# Design review: a minibinder for bacterial small ribosomal subunit protein bS16

Target, bS16: MAVKIRLARVGRRKAPYYRIVVADSRRARDGRFIEILGRYQPLQEEDNQLSVCEERALRWLGEGAIPSDTVRSIFRKLGIMRKFHEQRQSKKTAVTSPLAAVDGQGGA

Starting binder: SEEAAEAFRRALRRRLRGRRRELEELIDMAKEDGDTEPMRHLIRLIRSLVLGYLEEEGAPEEDFEEAEEVFDELMERLDAGQ

The two are predicted to dock like this:
Amino acid sequence: MAVKIRLARVGRRKAPYYRIVVADSRRARDGRFIEILGRYQPLQEEDNQLSVCEERALRWLGEGAIPSDTVRSIFRKLGIMRKFHEQRQSKKTAVTSPLAAVDGQGGA
Amino acid sequence: SEEAAEAFRRALRRRLRGRRRELEELIDMAKEDGDTEPMRHLIRLIRSLVLGYLEEEGAPEEDFEEAEEVFDELMERLDAGQ
Repeated sequence: MAVKIRLARVGRRKAPYYRIVVADSRRARDGRFIEILGRYQPLQEEDNQLSVCEERALRWLGEGAIPSDTVRSIFRKLGIMRKFHEQRQSKKTAVTSPLAAVDGQGGA
Repeated sequence: SEEAAEAFRRALRRRLRGRRRELEELIDMAKEDGDTEPMRHLIRLIRSLVLGYLEEEGAPEEDFEEAEEVFDELMERLDAGQ
């Protein structure tokens, strides 16, 4: 798997912040990314600091994109990791309902 | 099961090391740019998220101590001016 979800620094302008981006780890490490999923703006007011497009994040996770460990912590807090695991379980149980799958343990 | 719980905690420790490495890279970049305040907030955020998760999972105190040591060292790296 070569697609990752990671933090990227934005320049030192008036309100420096971080973006949560999807990037191809086999290509340019600087500047080039596939998509922006959200941002963390630590100098904004508390309830405006962190935003992530949940729908797009879940889509990329479902396609096998690997979040960095820092991004994983963020996604877990926002409930995105939980929803991703539930969606994988739902697909498995839809085929064999009585045989609950235990995959995804330890994924946080 | 106890095997599954042990595997889960090993995964948590592995992820803590990955977070440490990732944050160290971001710290070094912030210091090079001369603007470390946003990075300080990011370290605090990730620390809060990791400790909160450990609490939710009922992790033993040694896991908390390990995590706190990592984040203390990251903050020292950010503040290093020796």

All structures and binding outcomes here are computational predictions, not measurements.

## Helix 2 and the hydrophobic centre

The first design changes the binder by R19K/L45Q/I46K/L49A, and predicted binding is severely impaired. No reliable placement on the target emerges. In the starting binder, L45 rests against target Y40, I46 against target T70 and I74, and L49 against target S73, I74 and K77, while R19 hydrogen-bonds to target S73 and the D69 backbone. Making the helix 2 face smaller or more polar probably undoes this packing, though no single edit can be blamed. The starting binder remains the parent.

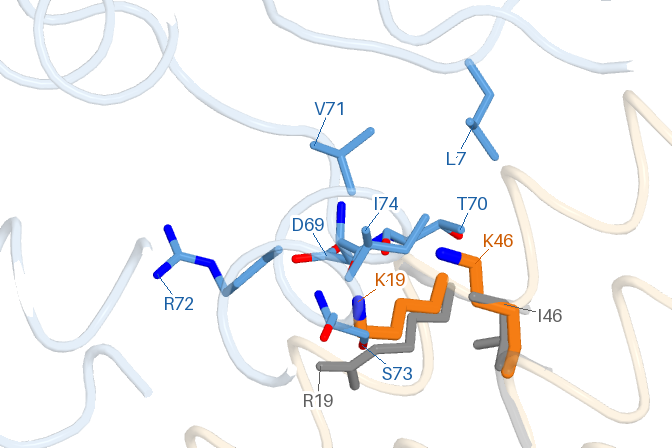
R19K and I46K overlaid on the parent's pose, with old side chains gray, new ones orange and target residues, including D69, T70 and I74, blue. The close-ups each come from a single predicted structure, whose polar contacts are dashed; the discussion ignores those that don't recur across predictions.

Carrying L45F, the design is predicted to bind more strongly than the parent. Leucine reaches only target Y40, whereas phenylalanine also meets target I74 and K77. The larger ring plausibly spans the nonpolar surface between the target's strand and helix. Elsewhere, binder R15 gains a salt bridge to target D69, and binder D33 loses its packing against target R9. L45F is carried forward.

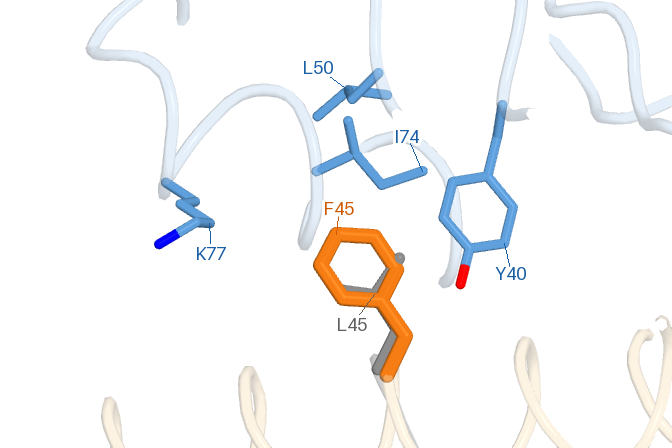
L45F beside target Y40, L50, I74 and K77.

Computed affinity following L42F turns out lower. The ring keeps leucine's contacts with target L7, Y18 and Y40 and adds T70. However, binder F45 loses target I74, binder L49 loses target S73, and the salt bridge from binder R15 disappears. Despite new contacts at binder P38 and M39, the extra bulk may unsettle helix 2 in this parent. L42 stays.

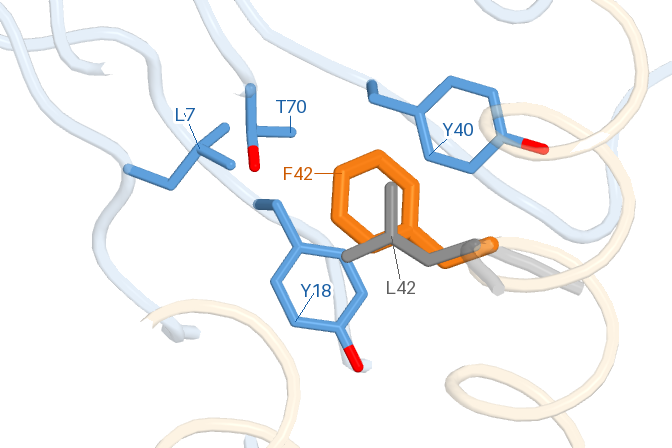
L42F among target L7, Y18, Y40 and T70.

Once L26F is in the sequence, affinity is expected to be about the same. This helix 1 position extends its reach from target L7 to R9 and Y18 as well, while binder D35 loses a backbone hydrogen bond to target R9. The gain and the loss may offset each other, and the edit is not kept.

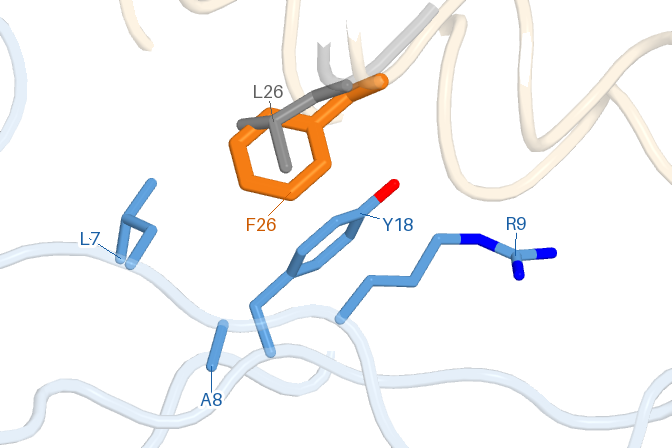
L26F beside target L7, A8, R9 and Y18.

## Around the target helix

The modelled outcome of V50I is a less stable complex. Both valine and isoleucine only graze target S73, so the local contacts do not explain the result. Binder R15 loses its salt bridge to target D69, which could reflect a small adjustment between the binder's helices. V50 stays.

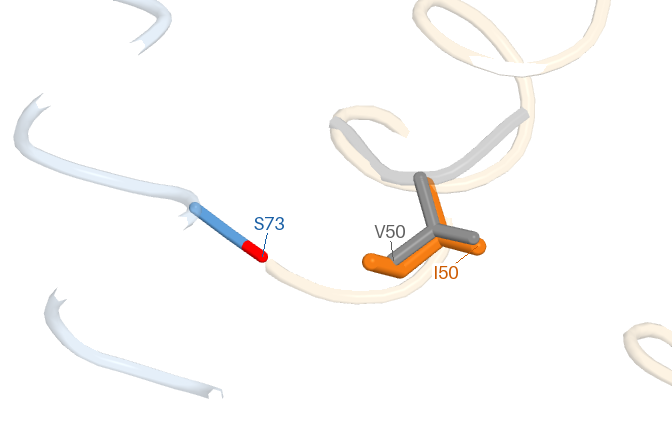
V50I near target S73.

The binder is next changed by R19I, which enhances predicted binding. Arginine lies against target D69 and T70 and hydrogen-bonds to target S73 and the backbones of D69 and A108. Isoleucine keeps only the packing against D69. Meanwhile binder E22 trades a hydrogen bond to the target T70 backbone for one to the L7 backbone, and binder L26 and M39 reach target Y18. A compact nonpolar residue may let helix 1 seat better, outweighing the lost polar bonds. R19I joins L45F in the parent.

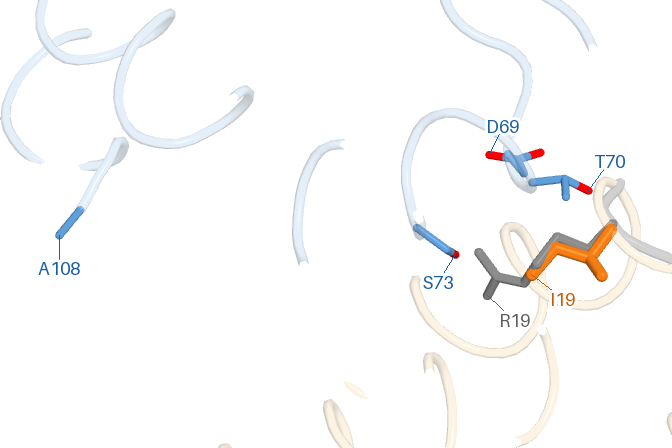
R19I with target D69, T70, S73 and A108.

With V50T, the design is predicted to bind much like the parent. Threonine brushes target S73 just as valine does, and binder I19, E22 and L23 gain contact with target T70 to no clear benefit. Threonine is close to valine in size, so alongside V50I this suggests that bulk matters more here than polarity. The parent is unchanged.

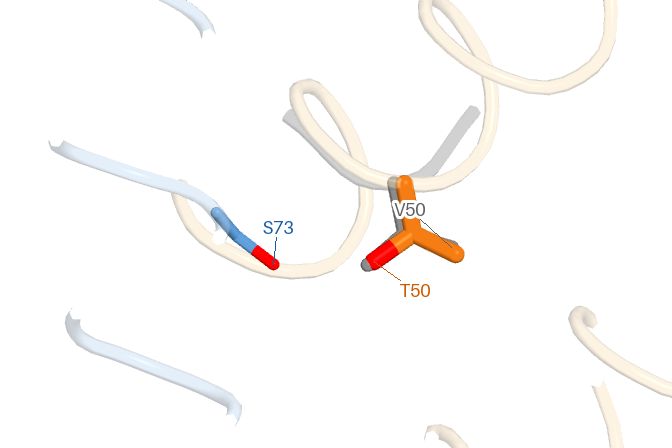
V50T near target S73.

Predicted affinity following E22N/E25H/L42K/E56L is far lower, and the binder has no dependable docked position. In the parent, E22 hydrogen-bonds to target S68, T70 and the L7 backbone, E25 forms a salt bridge with target R29, and L42 sits among target L7, Y18 and Y40. Binder E56 makes no lasting contact. A shorter, neutral residue at 22, a lost ion pair and a charge in the hydrophobic centre are all plausible costs, but they cannot be separated. None of the edits is kept.

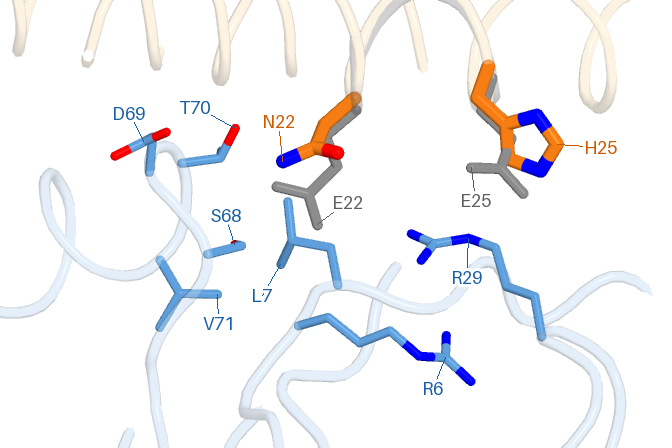
E22N and E25H overlaid on the parent's pose, near target L7, R29, S68 and T70.

With I46L in place, computed affinity is essentially unchanged. Isoleucine touches target T70 and I74, leucine only T70. Binder I19, E22 and L23 also close in on target T70, while E22 gives up its bond to the target L7 backbone. The contacts seem to be redistributed without net gain, and I46 stays.

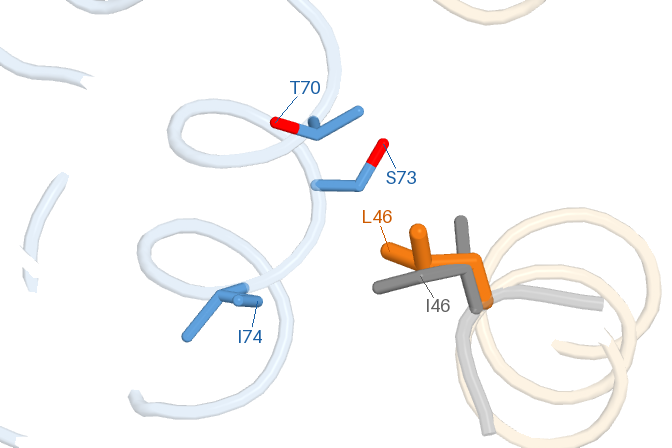
I46L beside target T70, S73 and I74.

## The charged rim and the binder's loop

R15E/L26F/D35N/E66M is predicted to stabilize the complex. Binder E15 keeps arginine's packing against target D69 and adds a hydrogen bond to target S73 and a salt bridge to R76, suggesting that an acid suits this arginine-bearing helix. Binder F26 covers target A8 and R9 as well as L7 and Y18. In the loop, N35 replaces aspartate's contact with target P16 by hydrogen bonds to the target R13 and K14 backbones. Position 66 has no lasting target contact before or after.

Binder D33 also gains target R13 and binder P38 gains target P42 and L43, while binder M39 loses target Y18 and binder L42 loses target L7. Credit belongs to the group, particularly as L26F alone is neutral in an earlier parent. All four edits are carried forward.

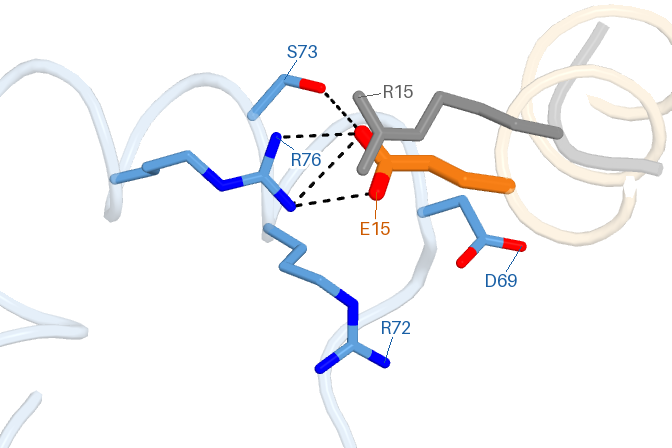
R15E with target D69, R72, S73 and R76.

Changing the binder by Y53F has no net effect on modelled binding. Either ring lies against target R76, so the tyrosine hydroxyl appears to contribute little. The parent keeps Y53.

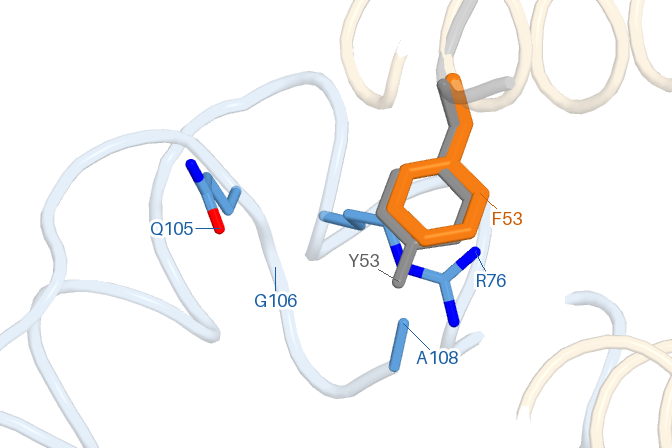
Y53F with target R76, Q105, G106 and A108.

## The aromatic patch at target Y18 and Y40

Carrying L42F, this time on the updated parent, the design is expected to bind no differently. Leucine now contacts only target Y18 and Y40, and phenylalanine restores L7. In exchange, binder H41 loses its packing against target P42, and binder F45 again loses target I74. In both parents, a ring at 42 seems to gain contact at its neighbours' expense, with the balance depending on context. L42 stays.

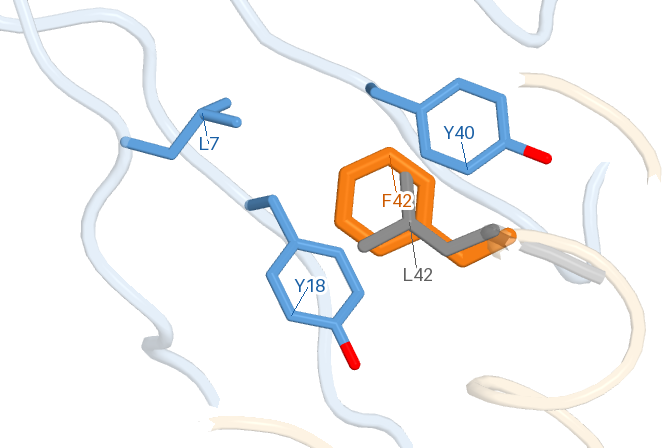
L42F among target L7, Y18 and Y40.

Computed affinity after A7I/L42E/F45L/I46M turns out much lower, with no trustworthy bound arrangement. Binder A7 has no regular target contact in the parent, but L42, F45 and I46 together cover target Y18, Y40, T70 and I74. F45L reverses an earlier gain, and burying glutamate against the tyrosines is probably costly, though this design isolates neither effect. The set is dropped.

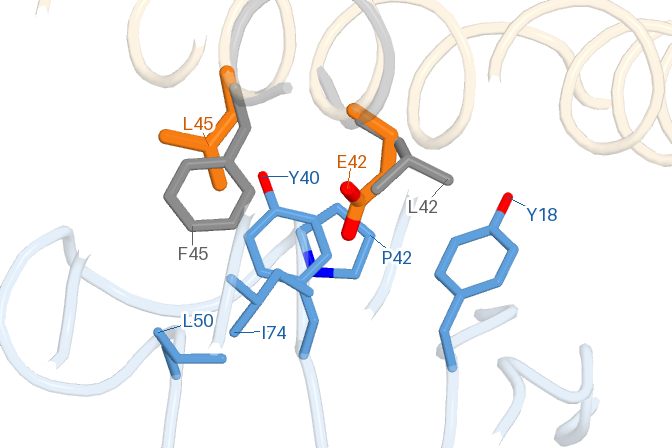
F45L and L42E overlaid on the parent's pose, near target Y18, Y40 and I74.

Once F45K is in the sequence, predicted affinity falls sharply. The parent's ring bridges target Y40 and I74, whereas the lysine design cannot be placed with any certainty. Here a single edit is responsible. The likely reason is that a charged amine would have to shed water to occupy a nonpolar site, while also forfeiting the ring's packing. F45 stays.

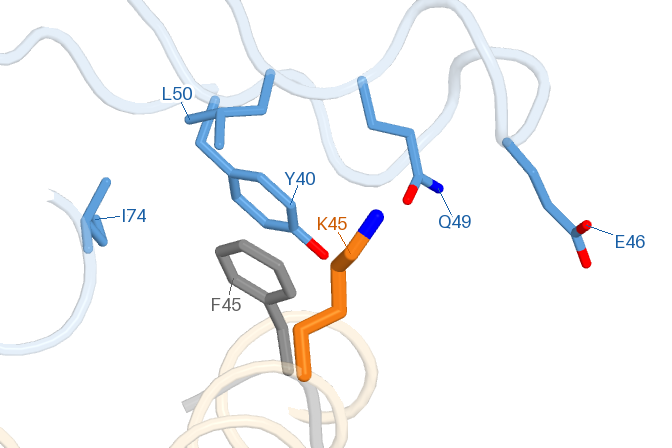
F45K overlaid on the parent's pose, near target Y40, L50 and I74.

## Along helices 1 and 2

E3Q leaves the computed stability of the complex about where it is. Neither residue holds a contact with the target from this spot near the binder's N-terminus, so removing the charge presumably has little to act on. The edit is not adopted.

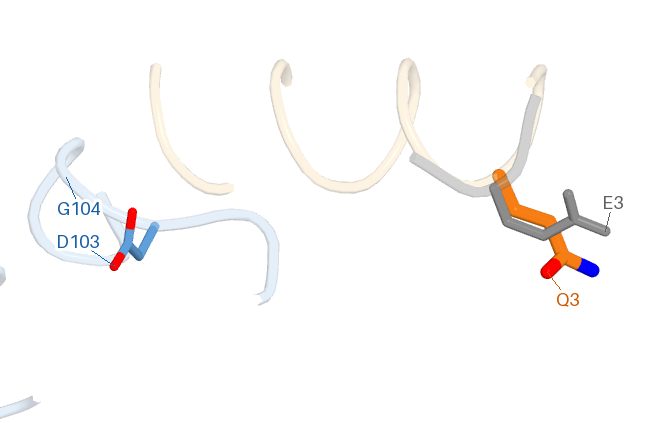
E3Q with target D103 and G104.

The binder is changed by A11S/E22L/L23R/P38S, and a large loss of predicted binding follows. The binder shifts on the target. Its L22 touches target D69 and T70 but cannot make glutamate's hydrogen bonds to target S68, T70 and the L7 backbone. Binder R23 loses leucine's faint contact with target T70, and position 11 remains unengaged. Binder S38 keeps target P16 and hydrogen-bonds to Y18, but gives up target P42 and L43.

New polar contacts form at binder R21 and E25, yet binder E15 and I19 leave target D69, F26 leaves target L7, and binder R14 approaches the like-charged target R72. Losing the E22 bonds may let helix 1 slip, though the other edits could contribute. The parent is retained.

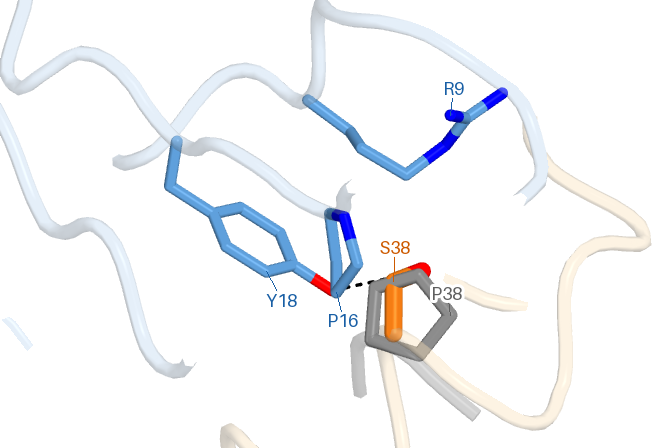
P38S with target R9, P16 and Y18, the parent overlaid on the new pose.

Carrying P38T/H41Q/F45G/V50A, the design is predicted to be a weaker binder than the parent. T38 preserves proline's contacts with target P16, P42 and L43. Q41 touches target P42 and L43 but lacks the backbone hydrogen bond to target Y40. G45 hardly reaches target Y40 and loses I74, and A50 no longer grazes target S73. Binder L42 gains target P42, while binder M29 and D33 lose packing against target R9 and R13, respectively.

The missing ring is a likely contributor, though not an isolated one. Since this design still docks, a gap at 45 may be easier to tolerate than a charge. These edits are not kept.

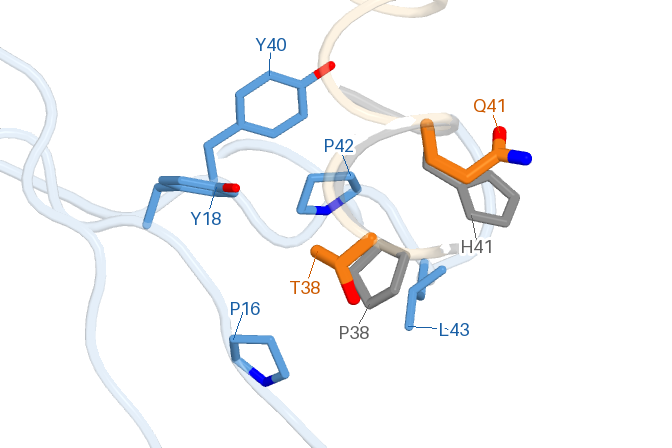
P38T and H41Q with target P16, Y18, Y40, P42 and L43.

Modelled affinity following I46M is about unchanged. Like leucine, methionine keeps target T70 and loses I74. Binder I19 and E22 gain contact with target T70, but E22 also nears the like-charged target D69, and binder E15 loses its hydrogen bond to target S73. The site appears to accept several nonpolar shapes, and I46 stays.

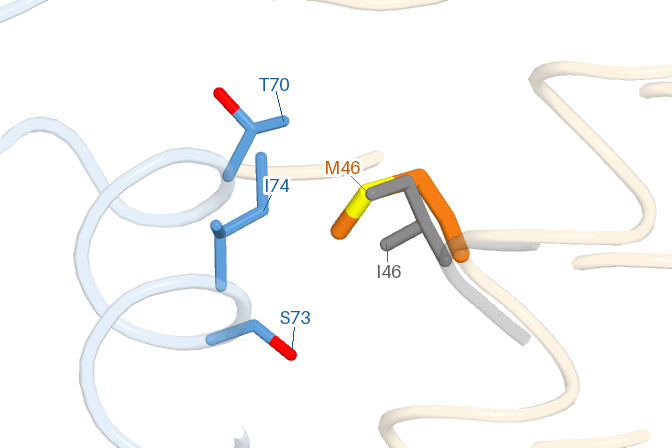
I46M beside target T70, S73 and I74.

## The whole interface

The best design overall carries R15E/R19I/L26F/D35N/L45F/E66M. Its interface is modelled with confidence, and it is predicted to bind far better than the starting binder.

Final binder: SEEAAEAFRRALRRELRGIRRELEEFIDMAKEDGNTEPMRHLIRFIRSLVLGYLEEEGAPEEDFEMAEEVFDELMERLDAGQ

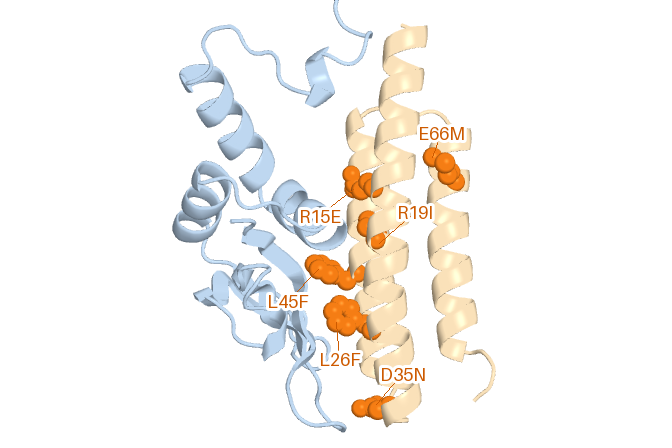
The final complex, with the target pale blue, the binder pale orange and side chains that differ from the start shown as orange spheres.

The predictions favor a nonpolar helix 2 face against target Y18, Y40, T70 and I74. The clearest preference is phenylalanine at binder position 45, bridging target Y40 and I74. Leucine at 42 does at least as well as phenylalanine, and 46 accepts isoleucine, leucine or methionine. Binder P38, H41 and L49 extend this face, though none is tested alone, and either tyrosine or phenylalanine serves at 53.

On helix 1, the predictions favor isoleucine over arginine at 19. Evidence from grouped edits supports glutamate at 22 for hydrogen bonds to target S68, T70 and L7. It also supports combining an acid at 15 facing target R76, phenylalanine at 26 over the target strand, and asparagine at 35 for the target's loop backbone.

The predictions argue against charge in the hydrophobic centre, directly for lysine at 45 and by inference at 42 and 46. They also discourage removing the ring at 45 or enlarging valine at 50 to isoleucine. Extra contacts at one position may bring no predicted gain when its neighbours lose theirs.